Nanobody variants against a Peptoniphilus HEAT repeat domain-containing protein

Target, the HEAT repeat domain-containing protein from Peptoniphilus: MNVFKRKENREKSIYDEILDFEESGQKGSICLNSYFVEKSSDFSIDELKTALLDYYERENKAVEKFCNYFQYHRAEDIIRKFENYIFSMEVFNEQKLVGMSILLMRDTRSIEAMKFGIMLSEFYSLENVRAAIKIITDLGAYEEFTEISLKALKQVNFYPVLRDNIQRRGNEKVKEIVRNME

Starting nanobody (each chain is numbered sequentially): QVQLVESGGGSVQAGGSLRLSCAASGRTSDIIHTAWFRQAPGKERENVAVIHRIGVSKYYAESVKGRFTISRDNAKNTVYLQMNSLKPEDTAVYYCAATSSRRITLTKVSDYDYWGQGTQVTVSS

Backbone model:
């Protein structure tokens, strides 16, 4: 599936809402706290593996499965298990990983799925994927994503330009995070 | 810091075998990938093989597939390159390299942060 091709009448994603807010010229920040993840002691990635395989074969239902999974799992708790899984696979396509990363960041209404999408960019050559750089930078201006966005963007040669963009656009909490990671 | 020390190089006749070792010391927990590179006289340094720290190989150069095997010792922070059916074209200085990068594709010299001194492999006809 071509991840850069989107349905015309799709439900707005969180990223869509961010772009609309910034295009309007309004000052301030969007409140993202309407999305809530219950604390979970379950660190299984079995459902995540299923979602990945569905992405490879059918894509239409993969988004829903990722979002359902991230209702009960924090991306930071499972990313290392996922890394081990994808590096264990005999055949894994970097282009499909890029597509999944962008799909999760751009097209979902799940903050944790979006965080996971950002973290996936550490597994591919982000420098070569301008669409992903743009989305990760845009998200980095919102405090929910700042730290993980900066970590991902450090691999890009022009990271200081992206960091400064995030700092200028972000609220005081974002600016604090940027300073602490310098 | 991470230090890498190669060993096991030497001279062998065509068709023979050698096993190279790369022992890592220092902040070895930061290493996610380890690779072997080689540089023949007058040629650019080229990636030979890459292994993830869980012990899974992720790359072999086409010229060595089926003949070379990269592997990792669970306990010793040591990565190996088993080289079988050696050819004169395999003659080179072999370098161990390591990185904290998580990327799936790591075949360029610029992808690696730490380098060993190299070990000479010479394959005679």
């Amino acid at each position: 599936m071509n991840v850069f091709k989107r349905k015309e009448n799709r439900e707005k994603s969180i990223y869509d809402e961010i772009l609309d807010f910034e295009e309007s010229g309004q000052k301030g920040s969007i409140c993202l706290n309407s999305y809530f993840v219950e604390k979970s002691s379950d660190f299984s990635i079995d459902e995540l593996k299923t979602a990945l395989l569905d992405y490879y074969e059918r894509e239409n239902k993969a988004v829903e499965k990722f979002c359902n999974y991230f209702q009960y799992h924090r991306a930071e708790d499972i990313i290392r298990k996922f890394e081990n899984y994808i590096f264990s696979m005999e055949v894994f396509n970097e282009q499909k990983l890029v597509g999944m990363s962008i799909l999760l960041m751009r097209d979902t209404r799940s903050i944790e799925a979006m965080k996971f999408g950002i973290m996936l960019s550490e597994f591919y050559s982000l420098e070569n994927v301008r669409a992903a750089i743009k989305i990760i930078t845009d998200l980095g201006a919102y405090e929910e994503f700042t730290e993980i966005s900066l970590k991902a963007l450090k691999q890009v040669n022009f990271y200081p330009v992206l960091r400064d963009n995030i700092q200028r656009r972000g609220n005081e909490k974002v600016k604090e995070i940027v300073r602490n990671m310098e | 810091q991470v230090q890498l020390v190669e060993s096991g190089g030497g001279s062998v006749q065509a068709g023979g075998s050698l096993r190279l070792s790369c022992a890592a010391s220092g902040r070895t927990s930061d290493i996610i990938h380890t690779a072997w590179f080689r540089q023949a006289p007058g040629k650019e340094r080229e990636n030979v093989a890459v292994i993830h720290r869980i012990g899974v190989s992720k790359y072999y150069a086409e010229s060595v597939k089926g003949r070379f095997t990269i592997s990792r010792d669970n306990a010793k922070n040591t990565v190996y390159l088993q080289m079988n059916s050696l050819k004169p074209e395999d003659t080179a200085v072999y370098y161990c390299a390591a990185t904290s990068s998580r990327r799936i594709t790591l075949t360029k010299v610029s992808d690696y942060d730490y380098w060993g001194q190299g070990t000479q492999v010479t394959v005679s006809s």

Nothing here was measured; every structure and every effect on binding is a computed prediction.

1. R53Y and V56I, both in CDR2, left predicted affinity about level with the starting design, which remained the template (the best design so far). Neither arginine nor tyrosine at 53 held a lasting contact. V56 had grazed target F87 and S88, and I56 grazed only F87. Binder H52 added packing against target E83, without evident benefit.

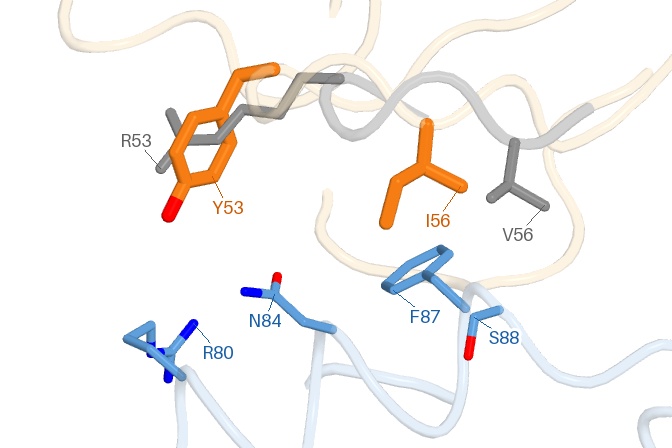
R53Y and V56I near target R80, N84, F87 and S88, with old side chains in gray, new ones in orange and target residues in blue. Dashes in these pictures mark polar contacts in a single prediction; only those that persist from model to model count as bonds in the text.

2. With H33D in CDR1 and R103S in CDR3, computed binding went down sharply, and no reliable pose emerged. H33 had rested against target F87. R103 had lain along target F123, Y124 and S125, hydrogen-bonding to S125 and, backbone to backbone, to E122. Serine may be too short for that surface, and aspartate may suit the F87 ring poorly, but neither replacement was tested alone.

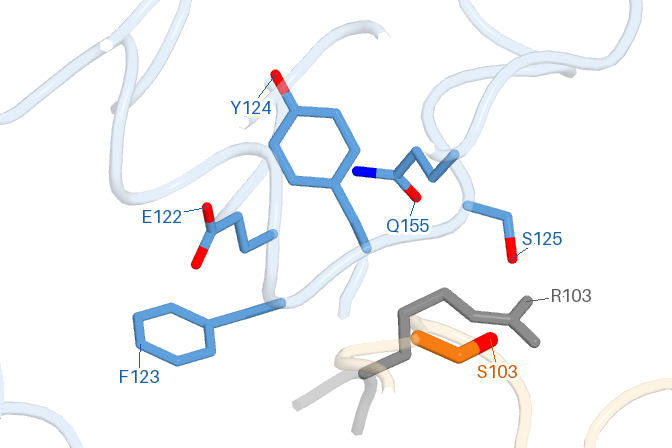
R103S, laid onto the template's pose, with target E122, F123, Y124 and S125.

3. The variant with H52Y and V56S underperformed badly in silico and could not be placed confidently on the target. H52 had hydrogen-bonded to target E83 while touching F87, and the longer tyrosine may not have fitted there. Serine also removed the small nonpolar surface that V56 offered to target F87 and S88.

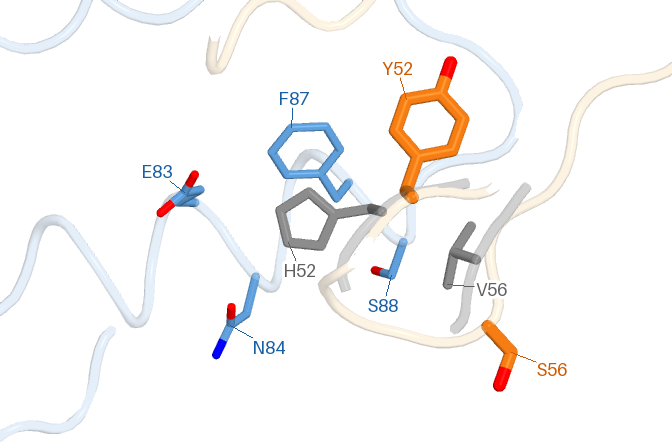
H52Y and V56S with target E83, N84, F87 and S88.

4. R53W with I54N gave a lower predicted affinity. W53 reached target N84, but N54 only skimmed N84 and F87, whereas I54 had sat firmly against N84. Binder S57 took over packing and hydrogen bonding at target F87 from K58, and binder T105 lost its hydrogen bond to target E94. The new tryptophan contact apparently did not offset the losses.

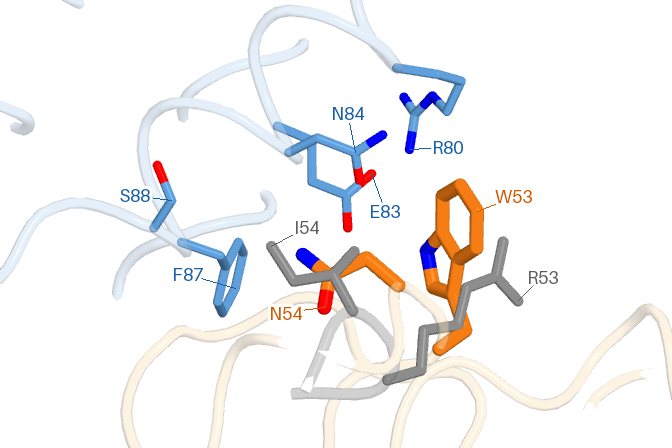
R53W and I54N with target R80, E83, N84 and F87.

5. Computed binding held roughly steady after H33N and R53E, and the template was kept. N33 gave up the histidine's contact with target F87, E53 stayed free of the target, and binder K58 lost its hydrogen bond to the F87 backbone. Neither lost contact seemed essential, and reversing the charge at 53 appeared tolerable.

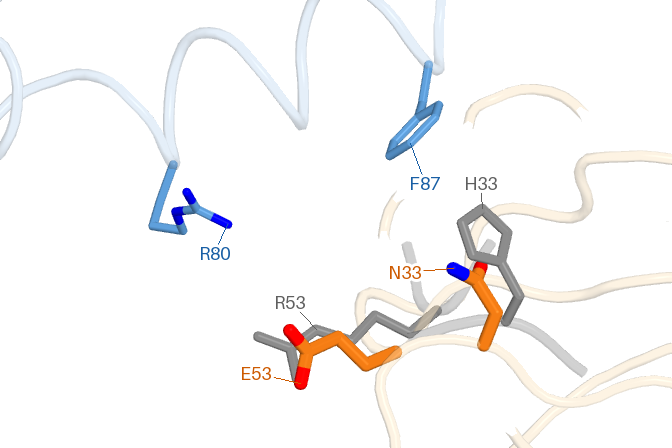
H33N and R53E with target R80 and F87.

6. The K58I and R103Y variant was expected to be a much weaker binder, with no dependable pose. Isoleucine could not supply a side-chain hydrogen bond to the target F87 backbone. At 103, a rigid ring replaced the flexible, positive chain that had followed target F123 to S125. Variant 5 had tolerated losing the K58 bond, which cast more suspicion on Y103.

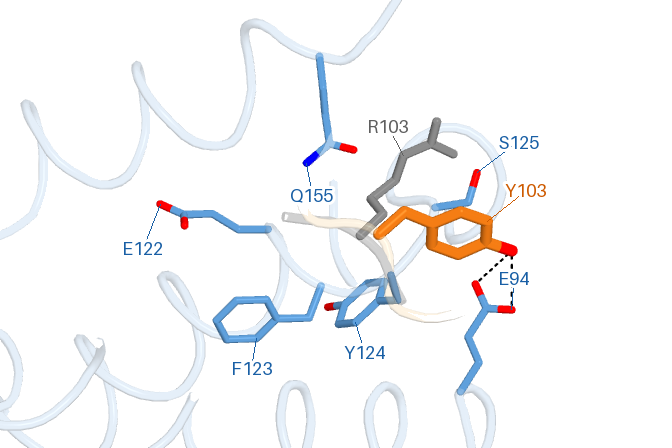
R103Y with target E122, F123, Y124 and S125.

7. S57Y together with R103K outperformed the template in silico and replaced it. S57 had made no persistent contact, whereas Y57 lay against target F87 and formed a backbone-to-backbone hydrogen bond with it. K103 kept the packing along target F123 to S125 without the arginine's hydrogen bonds. Binder V56 settled against target S88, while K58 left F87 and H52 lost its bond to E83. Aromatic contact with F87 plausibly drove the gain, though the replacements were not separated.

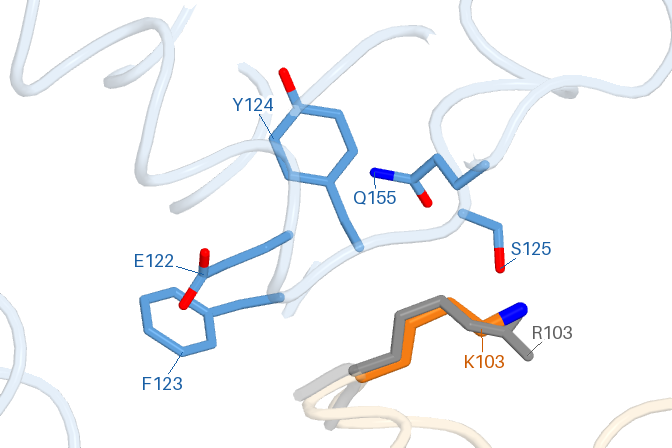
R103K with target E122, F123, Y124 and S125.

8. Predicted affinity was far lower with V56W and Y57F, and the model found no convincing pose. V56 had fitted against target S88, where tryptophan may have been too bulky. F57 kept a ring for target F87 and lacked only the tyrosine hydroxyl, making it the milder change chemically.

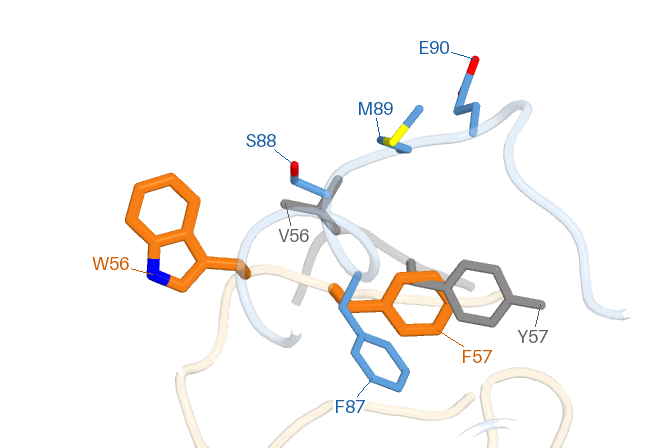
V56W and Y57F with target F87, S88, M89 and E90.

9. R102Y and I104Y sent computed binding steeply down and left the pose uncertain. R102 had formed a salt bridge with target E83 and touched R80 and F123. I104 had nestled among target F87, F92, E94 and F123, bonding to the F123 backbone. Losing the charge pair or crowding this largely aromatic pocket could each explain the result.

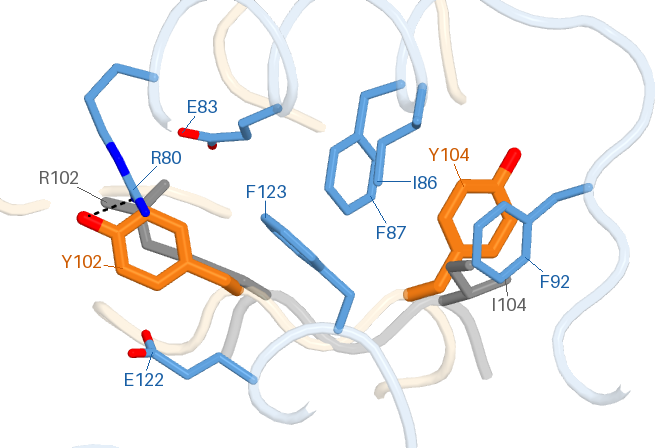
R102Y and I104Y with target R80, E83, F87, F92 and F123.

10. Y57F paired with K103R performed about as well as the template in silico and was not carried forward. F57 still touched target F87 and also reached V91, although the backbone hydrogen bond disappeared. R103 covered target F123 to S125 as lysine had. Either ring at 57 and either long basic residue at 103 thus seemed workable, pointing to W56 as the likelier problem in variant 8.

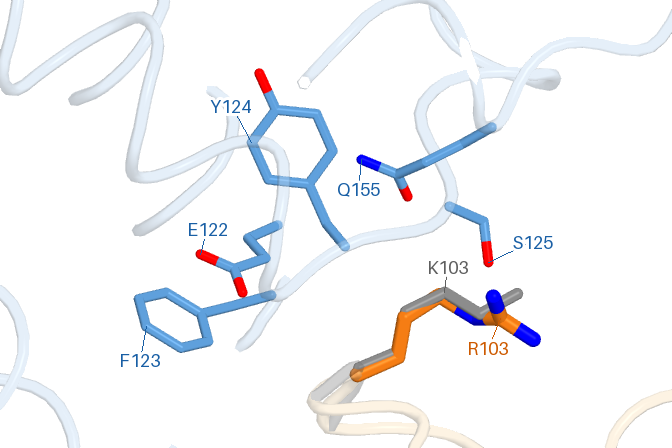
K103R with target E122, F123, Y124 and S125.

11. Combining V56T and K103Y produced a far lower predicted affinity and no trustworthy pose. Threonine put a hydroxyl where valine had met target S88, and tyrosine replaced the lysine running along target F123 to S125. Both variants containing Y103 had now lost their pose, suggesting a poor fit for the ring, although each carried another replacement.

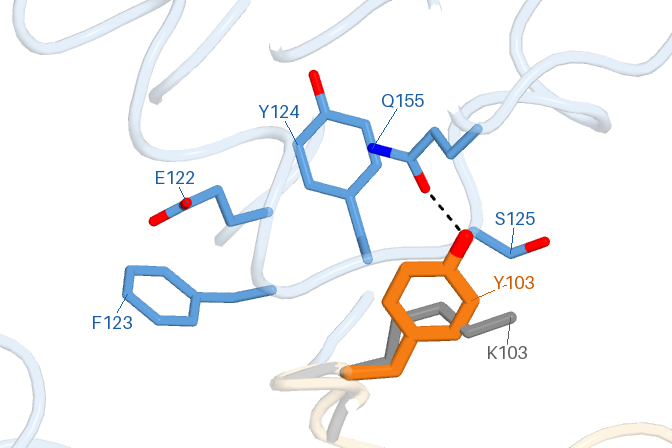
K103Y with target E122, F123, Y124 and S125.

12. With H33S and S100T, computed binding went up, and this variant became the template. S33 dropped the histidine's contact with target F87, and position 100 in CDR3 had no stable contact before or after. Binder V56 gained packing against target E90. The contacts did not readily explain the gain; a shift in loop shape was one possibility.

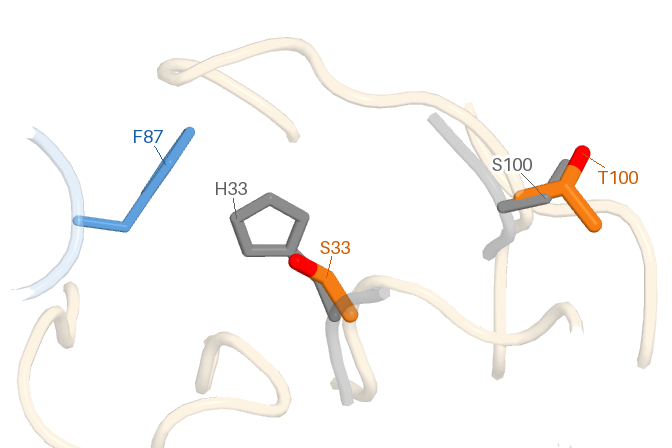
H33S and S100T with target F87.

13. The I32T and R53K variant was expected to be a stronger binder and was adopted as the template. I32 in CDR1 had only brushed target E83, and neither new residue engaged the target persistently. Binder R102 regained a salt bridge with target E122, present in the starting design, alongside its bridge to E83. Any benefit was therefore probably indirect.

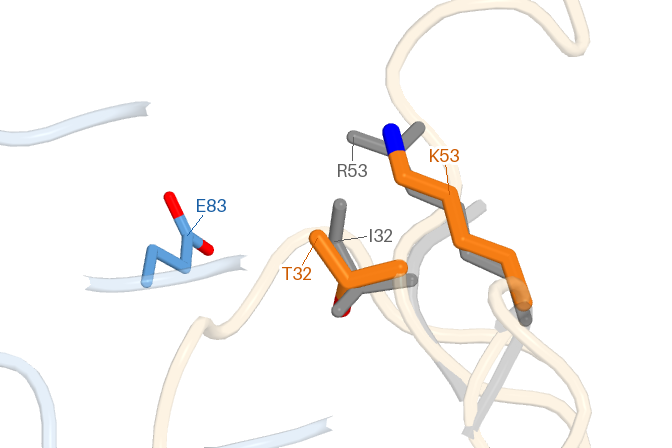
I32T and R53K with target E83.

14. H52I and R102K underperformed by a wide margin in silico, yielding no reliable pose. H52 had leaned on target F87, and R102 had bridged target E83 and E122. Lysine kept the charge, but its smaller head group may not span both carboxylates as guanidinium can. The loss of the histidine ring could equally have contributed.

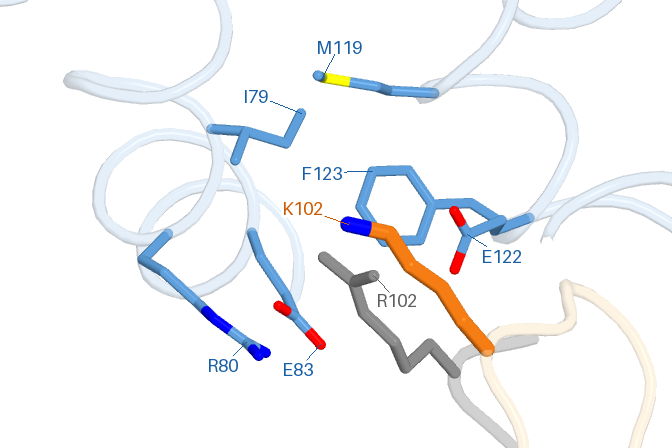
R102K, laid onto the template's pose, with target R80, E83, E122 and F123.

15. After I54W and Y57F, predicted affinity was much lower. I54 had contacted target N84 and F87, while W54 kept only N84. F57 again touched target F87 and V91 without the backbone hydrogen bond. Since F57 had been tolerated in variant 10, the bulky W54 was the likelier cause.

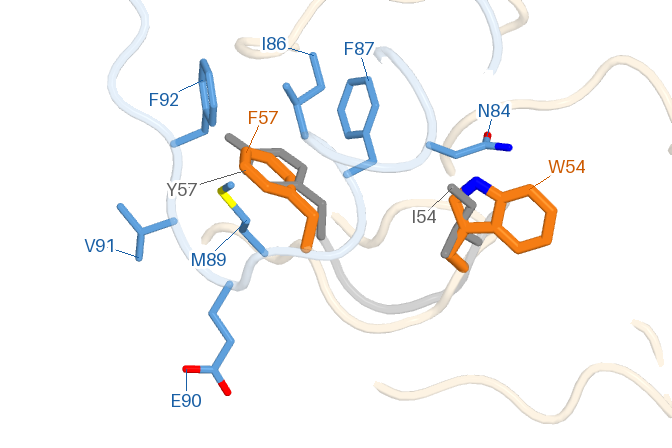
I54W and Y57F with target N84, F87 and V91.

16. Reverting two positions with T32I and Y57S brought computed binding down heavily. I32 again brushed target E83, while S57 lost the tyrosine's packing and backbone bond with target F87. Binder K58 returned to F87 and R102 touched target R80, but I54 lost F87, and V56 lost target M89 and E90. The ring at 57 may therefore help seat the whole CDR2 loop, though I32 could share the responsibility.

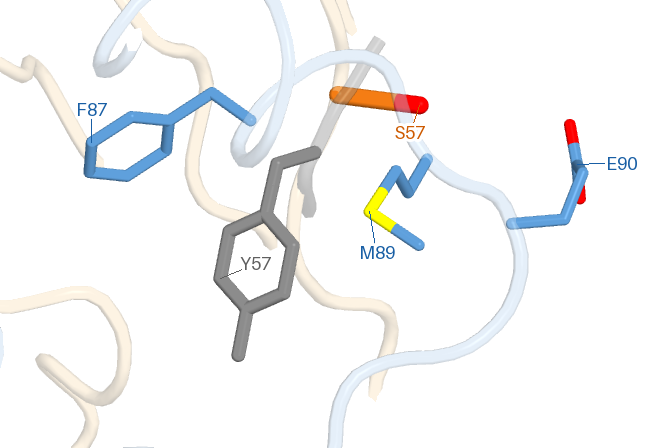
Y57S with target F87, M89 and E90.

The best design overall was variant 13, carrying I32T, H33S, R53K, S57Y, S100T and R103K. It had a confidently modelled interface and a far higher predicted affinity than the starting design.

Final sequence: QVQLVESGGGSVQAGGSLRLSCAASGRTSDITSTAWFRQAPGKERENVAVIHKIGVYKYYAESVKGRFTISRDNAKNTVYLQMNSLKPEDTAVYYCAATTSRKITLTKVSDYDYWGQGTQVTVSS

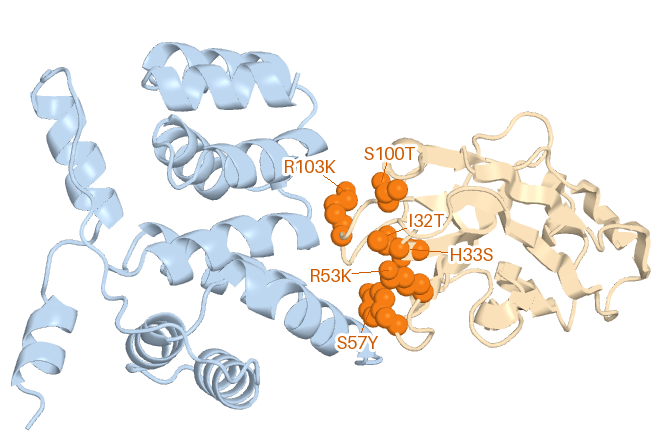
The final complex, with the target in pale blue, the binder in pale orange and side chains that differ from the start as orange spheres.

The predictions favor a binder that surrounds target F87. In CDR2, that means histidine at 52, isoleucine at 54 against target N84 and F87, a compact nonpolar residue at 56 along target S88 to E90, and an aromatic ring at 57, where tyrosine also supported a backbone hydrogen bond.

In CDR3, they favor arginine at 102 to bridge target E83 and E122, despite the nearby positive R80, and lysine or arginine at 103 along target F123 and Y124. Isoleucine at 104 suits the pocket of target F87, F92 and F123, with the backbones of 103 and 104 bonding to target E122 and F123. Binder T105 adds a hydrogen bond to target E94, and K108 a salt bridge to E127. Away from direct contact, small polar residues at 32 and 33 accompanied gains, and position 53 appeared permissive.

The predictions disfavor replacing H52 or R102, tryptophan at 54 or 56, polar residues at those two positions, tyrosine at 103 or 104, and serine at 57 or 103. Because every replacement was tested in a pair, these individual preferences remain inferences.